The binder covers a protruding loop and the neighboring β-strands on an acyl-CoA thioesterase domain-containing protein from Henriciella sp. Charged and polar side chains run along the loop and the strand leading into it, beside a small hydrophobic patch.

Target sequence: MTKDAGLTDSLPDLQIKAPGDAVAKLPEGADESVLSALIIRAMQAHADSLAEARQARTVSVSLDMTGKPFAGGEVSLRSKVDRQTRTIIFMGGELCVQGDVIQKATAIFRLTEAG

Starting antibody Fv: VH: EVQLVESGGGLIQPGGSLRLSCAASGLTLSSQGMSWVRQAPGKGLEWVSVIDKKGNTNYADSVKGRFTISRDNSKNTLYLQMNSLRAEDTAVYYCARDEDYFDSWGQGTLVTVSS VL: DIQMTQSPSSLSASVGDRVTITCQASQDSIFFYNWYQQKPGKAPKLLIYDGKKLETGVPSRFSGSGSGTDFTFTISSLQPEDIATYYCQQGIGLTLTFGQGTRLEIK

The predicted pose of the binder on its target:
Amino acid sequence: MTKDAGLTDSLPDLQIKAPGDAVAKLPEGADESVLSALIIRAMQAHADSLAEARQARTVSVSLDMTGKPFAGGEVSLRSKVDRQTRTIIFMGGELCVQGDVIQKATAIFRLTEAG
Amino acid sequence: EVQLVESGGGLIQPGGSLRLSCAASGLTLSSQGMSWVRQAPGKGLEWVSVIDKKGNTNYADSVKGRFTISRDNSKNTLYLQMNSLRAEDTAVYYCARDEDYFDSWGQGTLVTVSS
Amino acid sequence: DIQMTQSPSSLSASVGDRVTITCQASQDSIFFYNWYQQKPGKAPKLLIYDGKKLETGVPSRFSGSGSGTDFTFTISSLQPEDIATYYCQQGIGLTLTFGQGTRLEIK
């Protein structure tokens, strides 16, 4: 059984424009698993930007598809902090293709000490 | 050393408006999460609203659309603007520091909504 | 929404008794609960945070335990000054929820 070394290598590069603002190029034929990976990575990057010397560890992620069709092309990934405490970040996210929201997400991160 | 002092409570008719204040000393409100928690006479505690250190706000369903939490950093004061008041809003209103838990509380201010 | 059921709603016990109050969430909690004491005519006071950590200045007779949906607050030896209502509170989600409270009285 050959090892599949290409699973994460097949994911589009995520370009971070600013905290909570990212883009990627969606290959033609990409399915929902690629979208899910992109929005999870985008939200993680946003949470990491808030963590400073701590680590933002995922506690939960919830993903909802809107049912709108999509094709290849540029995707926009937007996320915002809905609430932040000393140790918790609550985050919402959206993935858009050509102005249509294709996927919505919510996530909870815990800020923990490194080490 | 932390002190939170609520004011602005009183008797008001249904449908009226009232603004509560919470003056803080021993902490800087702009760097803290803060909540309003209320307690109707003879009843339990009910969380009302939070503003986090980033300015994100959240509300209990029972007050959403009628109440607005805010703060004035120059006065180190938290506010609760209450509009369209109802008899069920009658309670002692507490402000509290909200950073994972409520570790500092004011002594409360009474709001009575009665014809 | 997570619903919080606190039990019992009221409790009468003698000085020196072990007192136990439970709090049950409607779904699994990924965070521990906090416990507050409210003496008559006073503001609430934090006793226990993150399920089992004692706030500064809280007597060691108070403790918390539990996980998942079931959390327990214990007073190992009840004292007269412990007359109060006790509340659990969960800190998961965008909104916050308190238990209904447990009124504790001394026989």
């Amino acid at each position: 059984m050959t090892k599949d070394a290409g699973l994460t290598d097949s994911l589009p590069d995520l370009q971070i424009k600013a905290p909570g603002d990212a883009v990627a190029k969606l290959p033609e034929g990409a399915d929902e698993s690629v979208l899910s990976a992109l929005i999870i990575r985008a939200m993680q990057a946003h949470a990491d930007s808030l963590a400073e010397a701590r680590q933002a560890r995922t506690v939960s992620v919830s993903l909802d598809m809107t049912g709108k069709p999509f094709a290849g092309g540029e995707v926009s990934l937007r996320s915002k902090v809905d609430r932040q405490t000393r140790t918790i970040i609550f985050m919402g996210g959206e993935l858009c293709v050509q102005g249509d929201v294709i996927q919505k997400a919510t996530a909870i991160f815990r800020l923990t000490e490194a080490g | 050393e932390v002190q939170l002092v609520e004011s602005g409570g009183g008797l008001i008719q249904p449908g009226g408006s009232l603004r509560l204040s919470c003056a803080a000393s021993g902490l800087t409100l702009s760097s803290q999460g803060m909540s309003w928690v209320r307690q109707a006479p003879g009843k339990g505690l009910e969380w009302v609203s939070v503003i986090d250190k980033k300015g994100n706000t959240n509300y209990a369903d029972s007050v959403k659309g009628r109440f607005t939490i805010s703060r004035d950093n120059s006065k180190n004061t938290l506010y609760l603007q209450m509009n369209s008041l109802r008899a069920e809003d009658t309670a002692v209103y507490y402000c509290a520091r909200d950073e994972d838990y409520f570790d500092s509380w004011g002594q409360g201010t009474l709001v009575t909504v009665s014809s | 929404d997570i619903q919080m059921t606190q039990s019992p709603s009221s409790l009468s016990a003698s000085v020196g008794d072990r007192v136990t109050i439970t709090c049950q969430a409607s779904q699994d909690s990924i965070f521990f609960y906090n416990w507050y004491q409210q003496k008559p005519g006073k503001a609430p006071k934090l006793l226990i945070y993150d399920g089992k950590k004692l706030e500064t200045g809280v007597p060691s007779r108070f403790s918390g335990s539990g996980s998942g949906t079931d959390f327990t607050f214990t007073i190992s030896s009840l004292q007269p000054e412990d007359i109060a209502t006790y509340y659990c509170q969960q800190g998961i989600g965008l909104t916050l929820t308190f238990g209904q409270g447990t009124r504790l009285e001394i026989k």

All structures here are computed models, and the binding outcomes are predictions drawn from them, not measurements. Binder residues are marked HC (heavy chain) or LC (light chain), and unmarked residues belong to the target. Numbering is sequential along each chain.

At the start, CDR-H2 lies along the strand from V81 to Q84, and CDR-H3 meets the loop of T85, R86 and T87. CDR-L1 covers the patch formed by V59, I88 and I108, next to R110.

## Variant 1: HC V50A, HC Y101F and LC F31Y

HC V50 grazes R83, HC Y101 grazes R86, and LC F31 rests against V59, I88, I108 and R110. Against the starting design, the triple mutant likely loses on binding by a wide margin.

The model finds no reliable pose. Burying a new hydroxyl in the hydrophobic patch could be costly, but any of the mutations may be responsible. The starting design remains the template, the best design so far, on which the next variant is built.

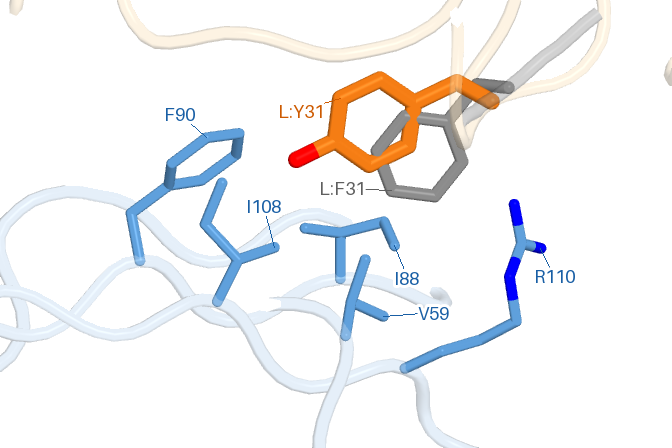
LC F31Y is shown near V59, I88, F90, I108 and R110, with the old side chain gray, the new one orange and target residues blue. Here and below, any dashes link polar atoms that lie close in one sampled model; only those that persist from model to model count as bonds in the text.

## Variant 2: LC G93S

LC G93, in CDR-L3, makes only glancing contact with R83 and F90. The predicted verdict on serine is an improved binder, which becomes the template.

Serine touches the same residues just as lightly, while HC E99 gains a backbone hydrogen bond to T85. The local contacts do not explain the gain, although replacing a flexible glycine may steady the loop.

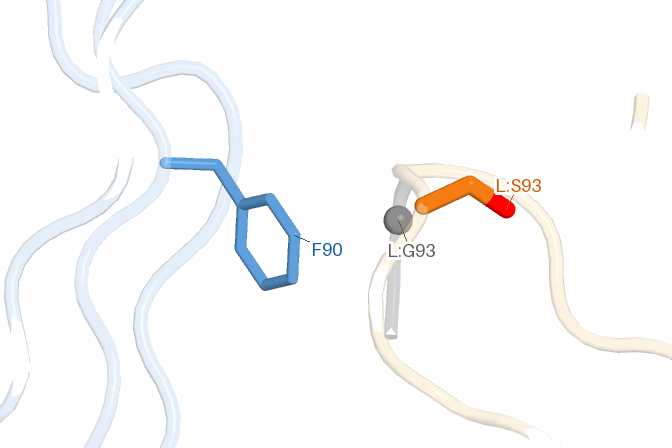
LC G93S is shown beside F90.

## Variant 3: HC N56I

HC N56, in CDR-H2, lies against D82. What isoleucine produces here is weaker predicted binding, so the template stands.

The new side chain reaches V81 as well as D82. Elsewhere, HC E99 loses its backbone hydrogen bond to T85, and LC F31 loses contact with R110. These distant losses may outweigh the added packing.

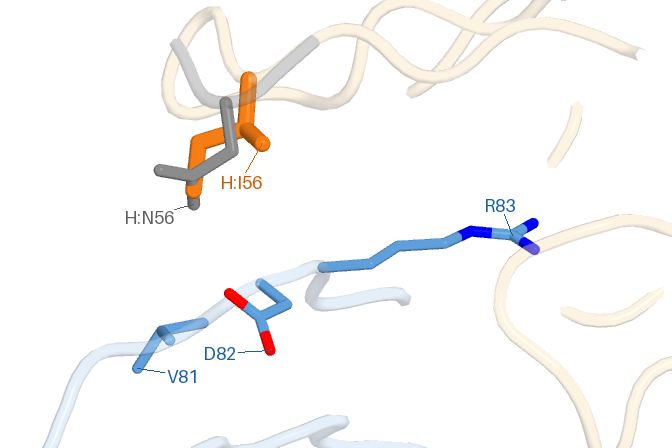
HC N56I is shown with V81, D82 and R83.

## Variant 4: HC K53R and HC K54N

In CDR-H2, HC K53 leans on Q84, which HC K54 only brushes. Together the mutations are expected to improve binding, and both enter the template.

HC R53 keeps the contact with Q84, and HC N54 forms a hydrogen bond to it, although LC F31 parts from R110. A short amide plausibly pairs with glutamine better than a long, mobile lysine does, but neither mutation is tested alone.

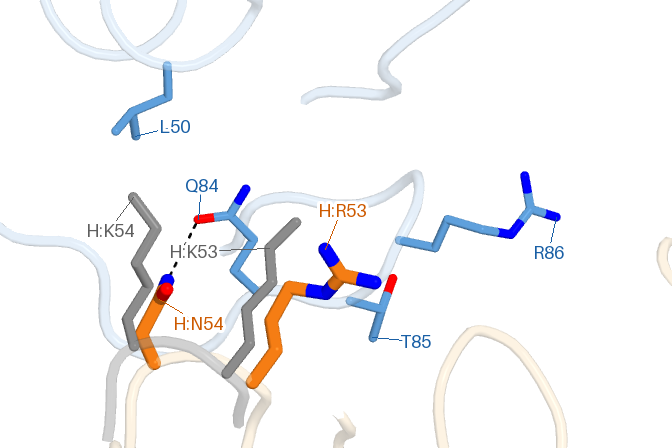
HC K53R and HC K54N are shown with target residues L50, Q84, T85 and R86.

## Variant 5: HC N56I

In the current template, HC N56 touches D82 and hydrogen bonds to the backbone of V81. The predicted effect of isoleucine on binding is now about neutral, and the template is unchanged.

HC I56 contacts V81 and D82, and HC E99 gains packing against R86. Nonpolar contact may roughly repay the lost hydrogen bond. Comparison with variant 3 shows that a mutation's effect can depend on its neighbors.

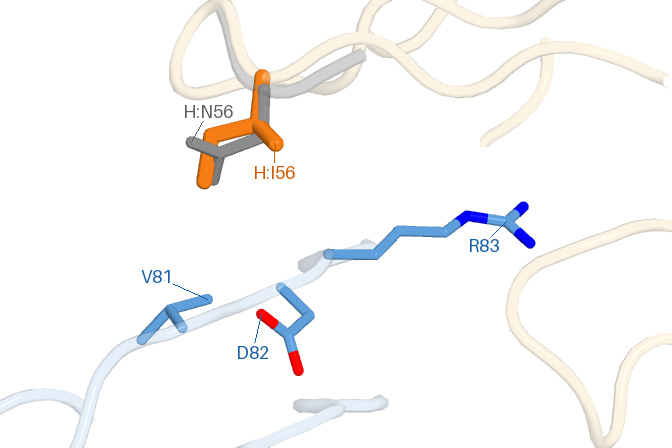
HC N56I is drawn alongside V81, D82 and R83.

## Variant 6: HC S30G

HC S30, in CDR-H1, has no lasting contact with the target. The glycine variant roughly ties with the template on predicted affinity and is not kept.

Glycine makes no stable contact either, so the serine hydroxyl probably contributes little.

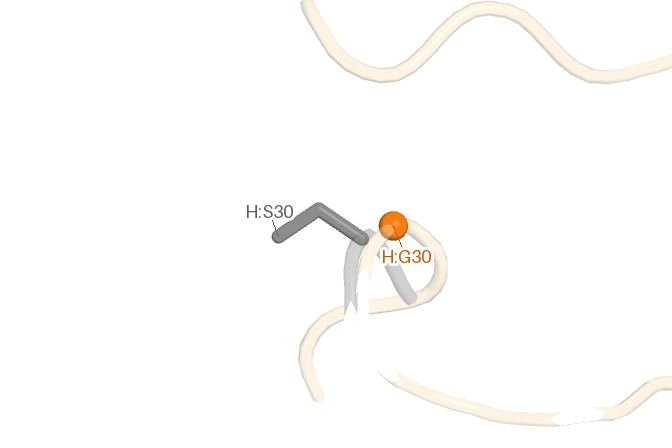
HC S30G is shown with no target residue near enough to draw.

## Variant 7: HC T28S, HC N56I and LC F31D

HC T28, in CDR-H1, does not engage the target. HC N56 bonds to the V81 backbone and touches D82, while LC F31 uses its own backbone to hydrogen bond to R110. This combination likely wins on binding in the model, and all three mutations are carried forward.

HC I56 rests on V81, and HC E99 gains contact with R86. Neither HC S28 nor LC D31 touches the target consistently. Negative charge near R110 might help, but the contacts give no clear explanation, and the credit cannot be divided.

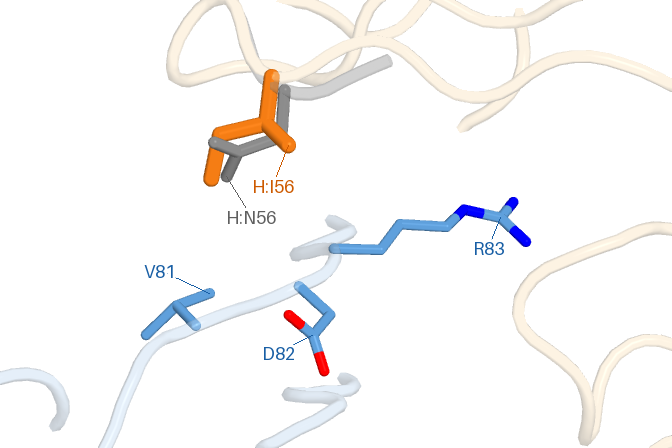
HC N56I is shown next to V81, D82 and R83.

## Variant 8: HC S31T, LC S29V and LC Y33L

HC S31 in CDR-H1, and LC S29 and LC Y33 in CDR-L1, all lack persistent target contacts. The computed verdict is a roughly equivalent binder, so the template stays.

The replacements also remain unengaged. LC D31 takes over a salt bridge to R110 from LC D50, HC E99 gains a backbone-to-backbone hydrogen bond with R86, and LC L96 leaves R83. These changes may cancel out.

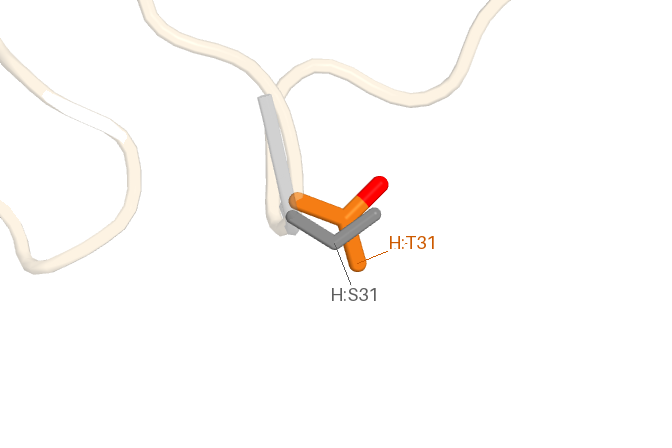
HC S31T is shown with no target residue within drawing range.

## Variant 9: HC N58D

HC N58, in CDR-H2, hydrogen bonds to the backbone of D82. What aspartate produces is tighter predicted binding, and it joins the template.

HC D58 forms a salt bridge with R83. That arginine also gains packing from HC V50 and a hydrogen bond with the LC L94 backbone, while giving up its salt bridge to HC D98 and its contact with LC L96. Aspartate is nearly the same size as asparagine, so its charge probably draws R83 into a more favorable position.

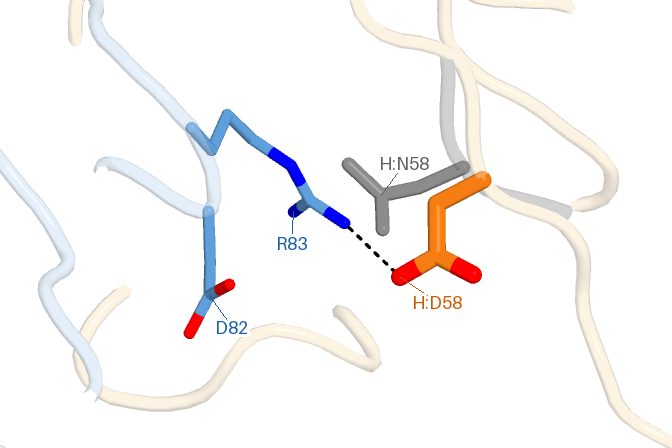
HC N58D is shown with D82 and R83.

## Variant 10: HC R53D

HC R53 stretches across Q84, T85 and R86. Aspartate is expected to weaken binding greatly and is not adopted.

No dependable pose emerges. An acid might seem a natural partner for R86, but aspartate is probably too short to replace arginine's packing, and it adds negative charge beside HC D52.

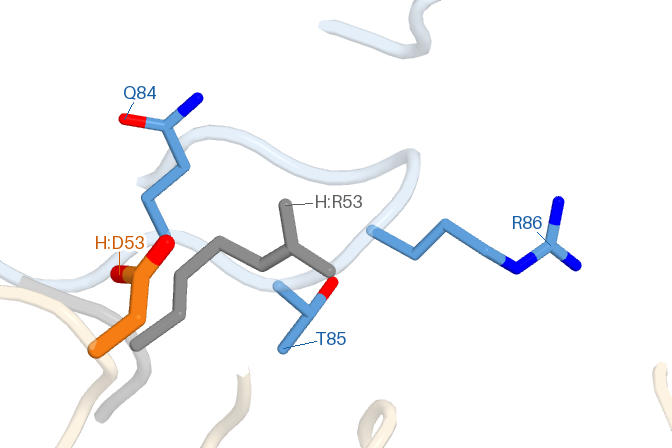
HC R53D, overlaid on the earlier design's pose, is shown with Q84, T85 and R86.

## Variant 11: HC N54P, LC F32T and LC G91N

HC N54 hydrogen bonds to Q84. LC F32, in CDR-L1, now covers V59, I88, I108 and R110, and LC G91, in CDR-L3, skims F90. The predicted effect on binding is strongly negative, and the template is retained.

The complex cannot be modeled with confidence. Proline lacks the bonding amide, threonine covers less surface than phenylalanine, and asparagine needs more room than glycine. Any of these could contribute.

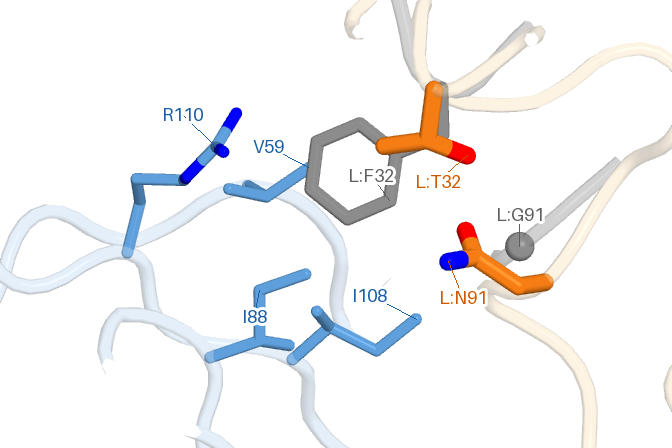
LC F32T and LC G91N, overlaid on the earlier design's pose, are shown with V59, I88, I108 and R110.

## Variant 12: HC D52Y

HC D52, in CDR-H2, sits against R83 and hydrogen bonds to the Q84 backbone. The tyrosine variant loses heavily to the template on predicted affinity and is set aside.

Tyrosine contacts R83 and T85 in a shifted pose. HC Y101 gains packing with R86 and LC I92 with I88, but HC V50 loses R83, and both HC R53 and HC N54 lose their interactions with Q84. The bulky ring apparently displaces CDR-H2 from its close fit.

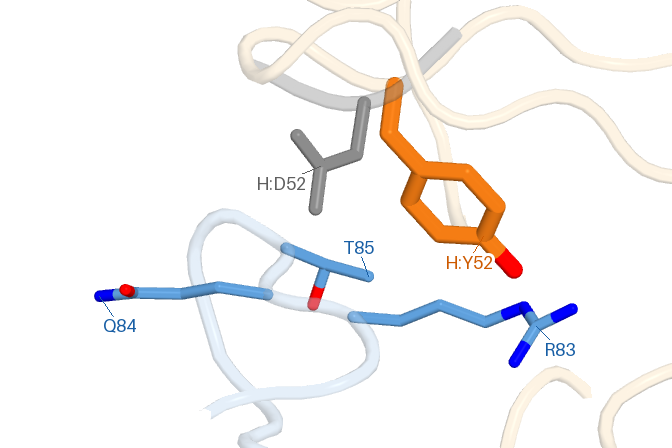
HC D52Y is shown with R83, Q84 and T85.

## Variant 13: LC S93I

LC S93 lightly touches R83 and F90. In the model, isoleucine likely loses on binding by a large margin, so serine stays.

The contacts are essentially unchanged and do not explain the loss. Taken with variant 2, the result suggests that this loop suits a small polar side chain better than a bulky, branched one.

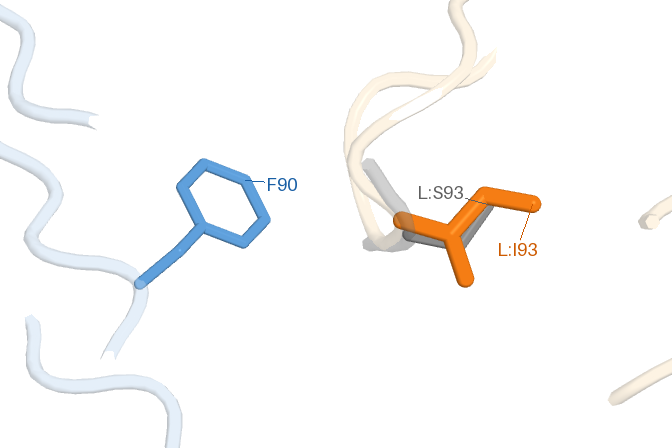
LC S93I is shown beside F90.

## Variant 14: HC V50T, HC D52K and LC L94F

All three original residues press against R83. HC D52 also bonds to the Q84 backbone, while LC L94 contacts D82 and F90 and offers R83 a backbone hydrogen bond. The predicted verdict is a severely impaired binder, and the template holds.

There is no trustworthy pose to inspect. Lysine may repel R83, and the other mutations may distort its surroundings, but their effects cannot be separated.

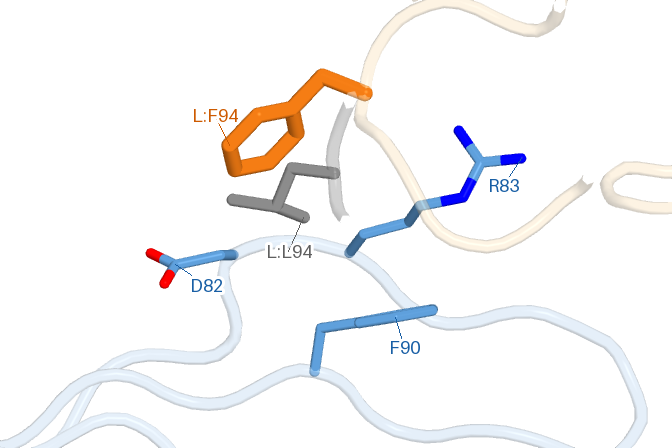
LC L94F is shown with D82, R83 and F90.

## Variant 15: HC E99A and HC D100Y

In CDR-H3, HC E99 lies against T85 and R86 and bonds to the R86 backbone. HC D100 forms a salt bridge with R86, hydrogen bonds to T85 and to the side chain and backbone of T87, and touches I88. What the pair produces is much weaker predicted binding, and neither is kept.

HC A99 scarcely reaches T85, and HC Y100 lies against R83. HC D103 picks up a salt bridge to R86, while HC R53 loses T85. The likely cost is the dismantled polar network around the target loop.

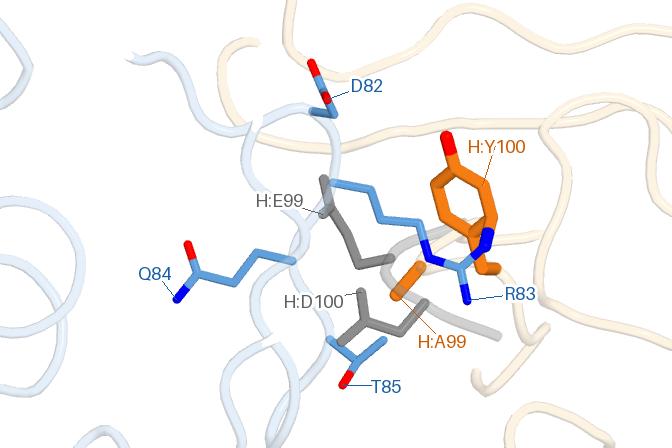
HC D100Y and HC E99A are shown with D82, R83, Q84 and T85, with the old binder overlaid on the new pose.

## The resulting design

Variant 9 is the best overall and is predicted to bind far better than the starting design. It carries HC T28S, HC K53R, HC K54N, HC N56I, HC N58D, LC F31D and LC G93S.

Final sequence: VH: EVQLVESGGGLIQPGGSLRLSCAASGLSLSSQGMSWVRQAPGKGLEWVSVIDRNGITDYADSVKGRFTISRDNSKNTLYLQMNSLRAEDTAVYYCARDEDYFDSWGQGTLVTVSS VL: DIQMTQSPSSLSASVGDRVTITCQASQDSIDFYNWYQQKPGKAPKLLIYDGKKLETGVPSRFSGSGSGTDFTFTISSLQPEDIATYYCQQGISLTLTFGQGTRLEIK

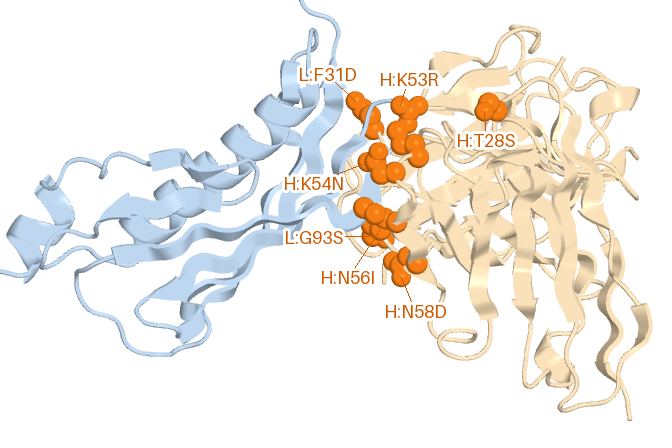
The final complex is shown with the target pale blue, the binder pale orange and side chains that differ from the start as orange spheres.

The predictions favor well-placed acids facing the target's arginines: HC D58 at R83, HC E99 and HC D100 at the loop around R86, and LC D50 at R110. Around Q84, they favor a compact hydrogen bond acceptor at HC 52, with a long arginine at HC 53 and a short amide at HC 54.

Nonpolar side chains complete the modeled interface. HC V50 and LC L94 flank R83, while LC F32 and LC I92 cover the hydrophobic patch. Isoleucine at HC 56 meets V81, though its value depends on context, and LC 93 does best as a small serine.

The predictions argue against bulk at HC 52 or LC 93, charge reversal at HC 53, and removing the acids at HC 99 and HC 100 together.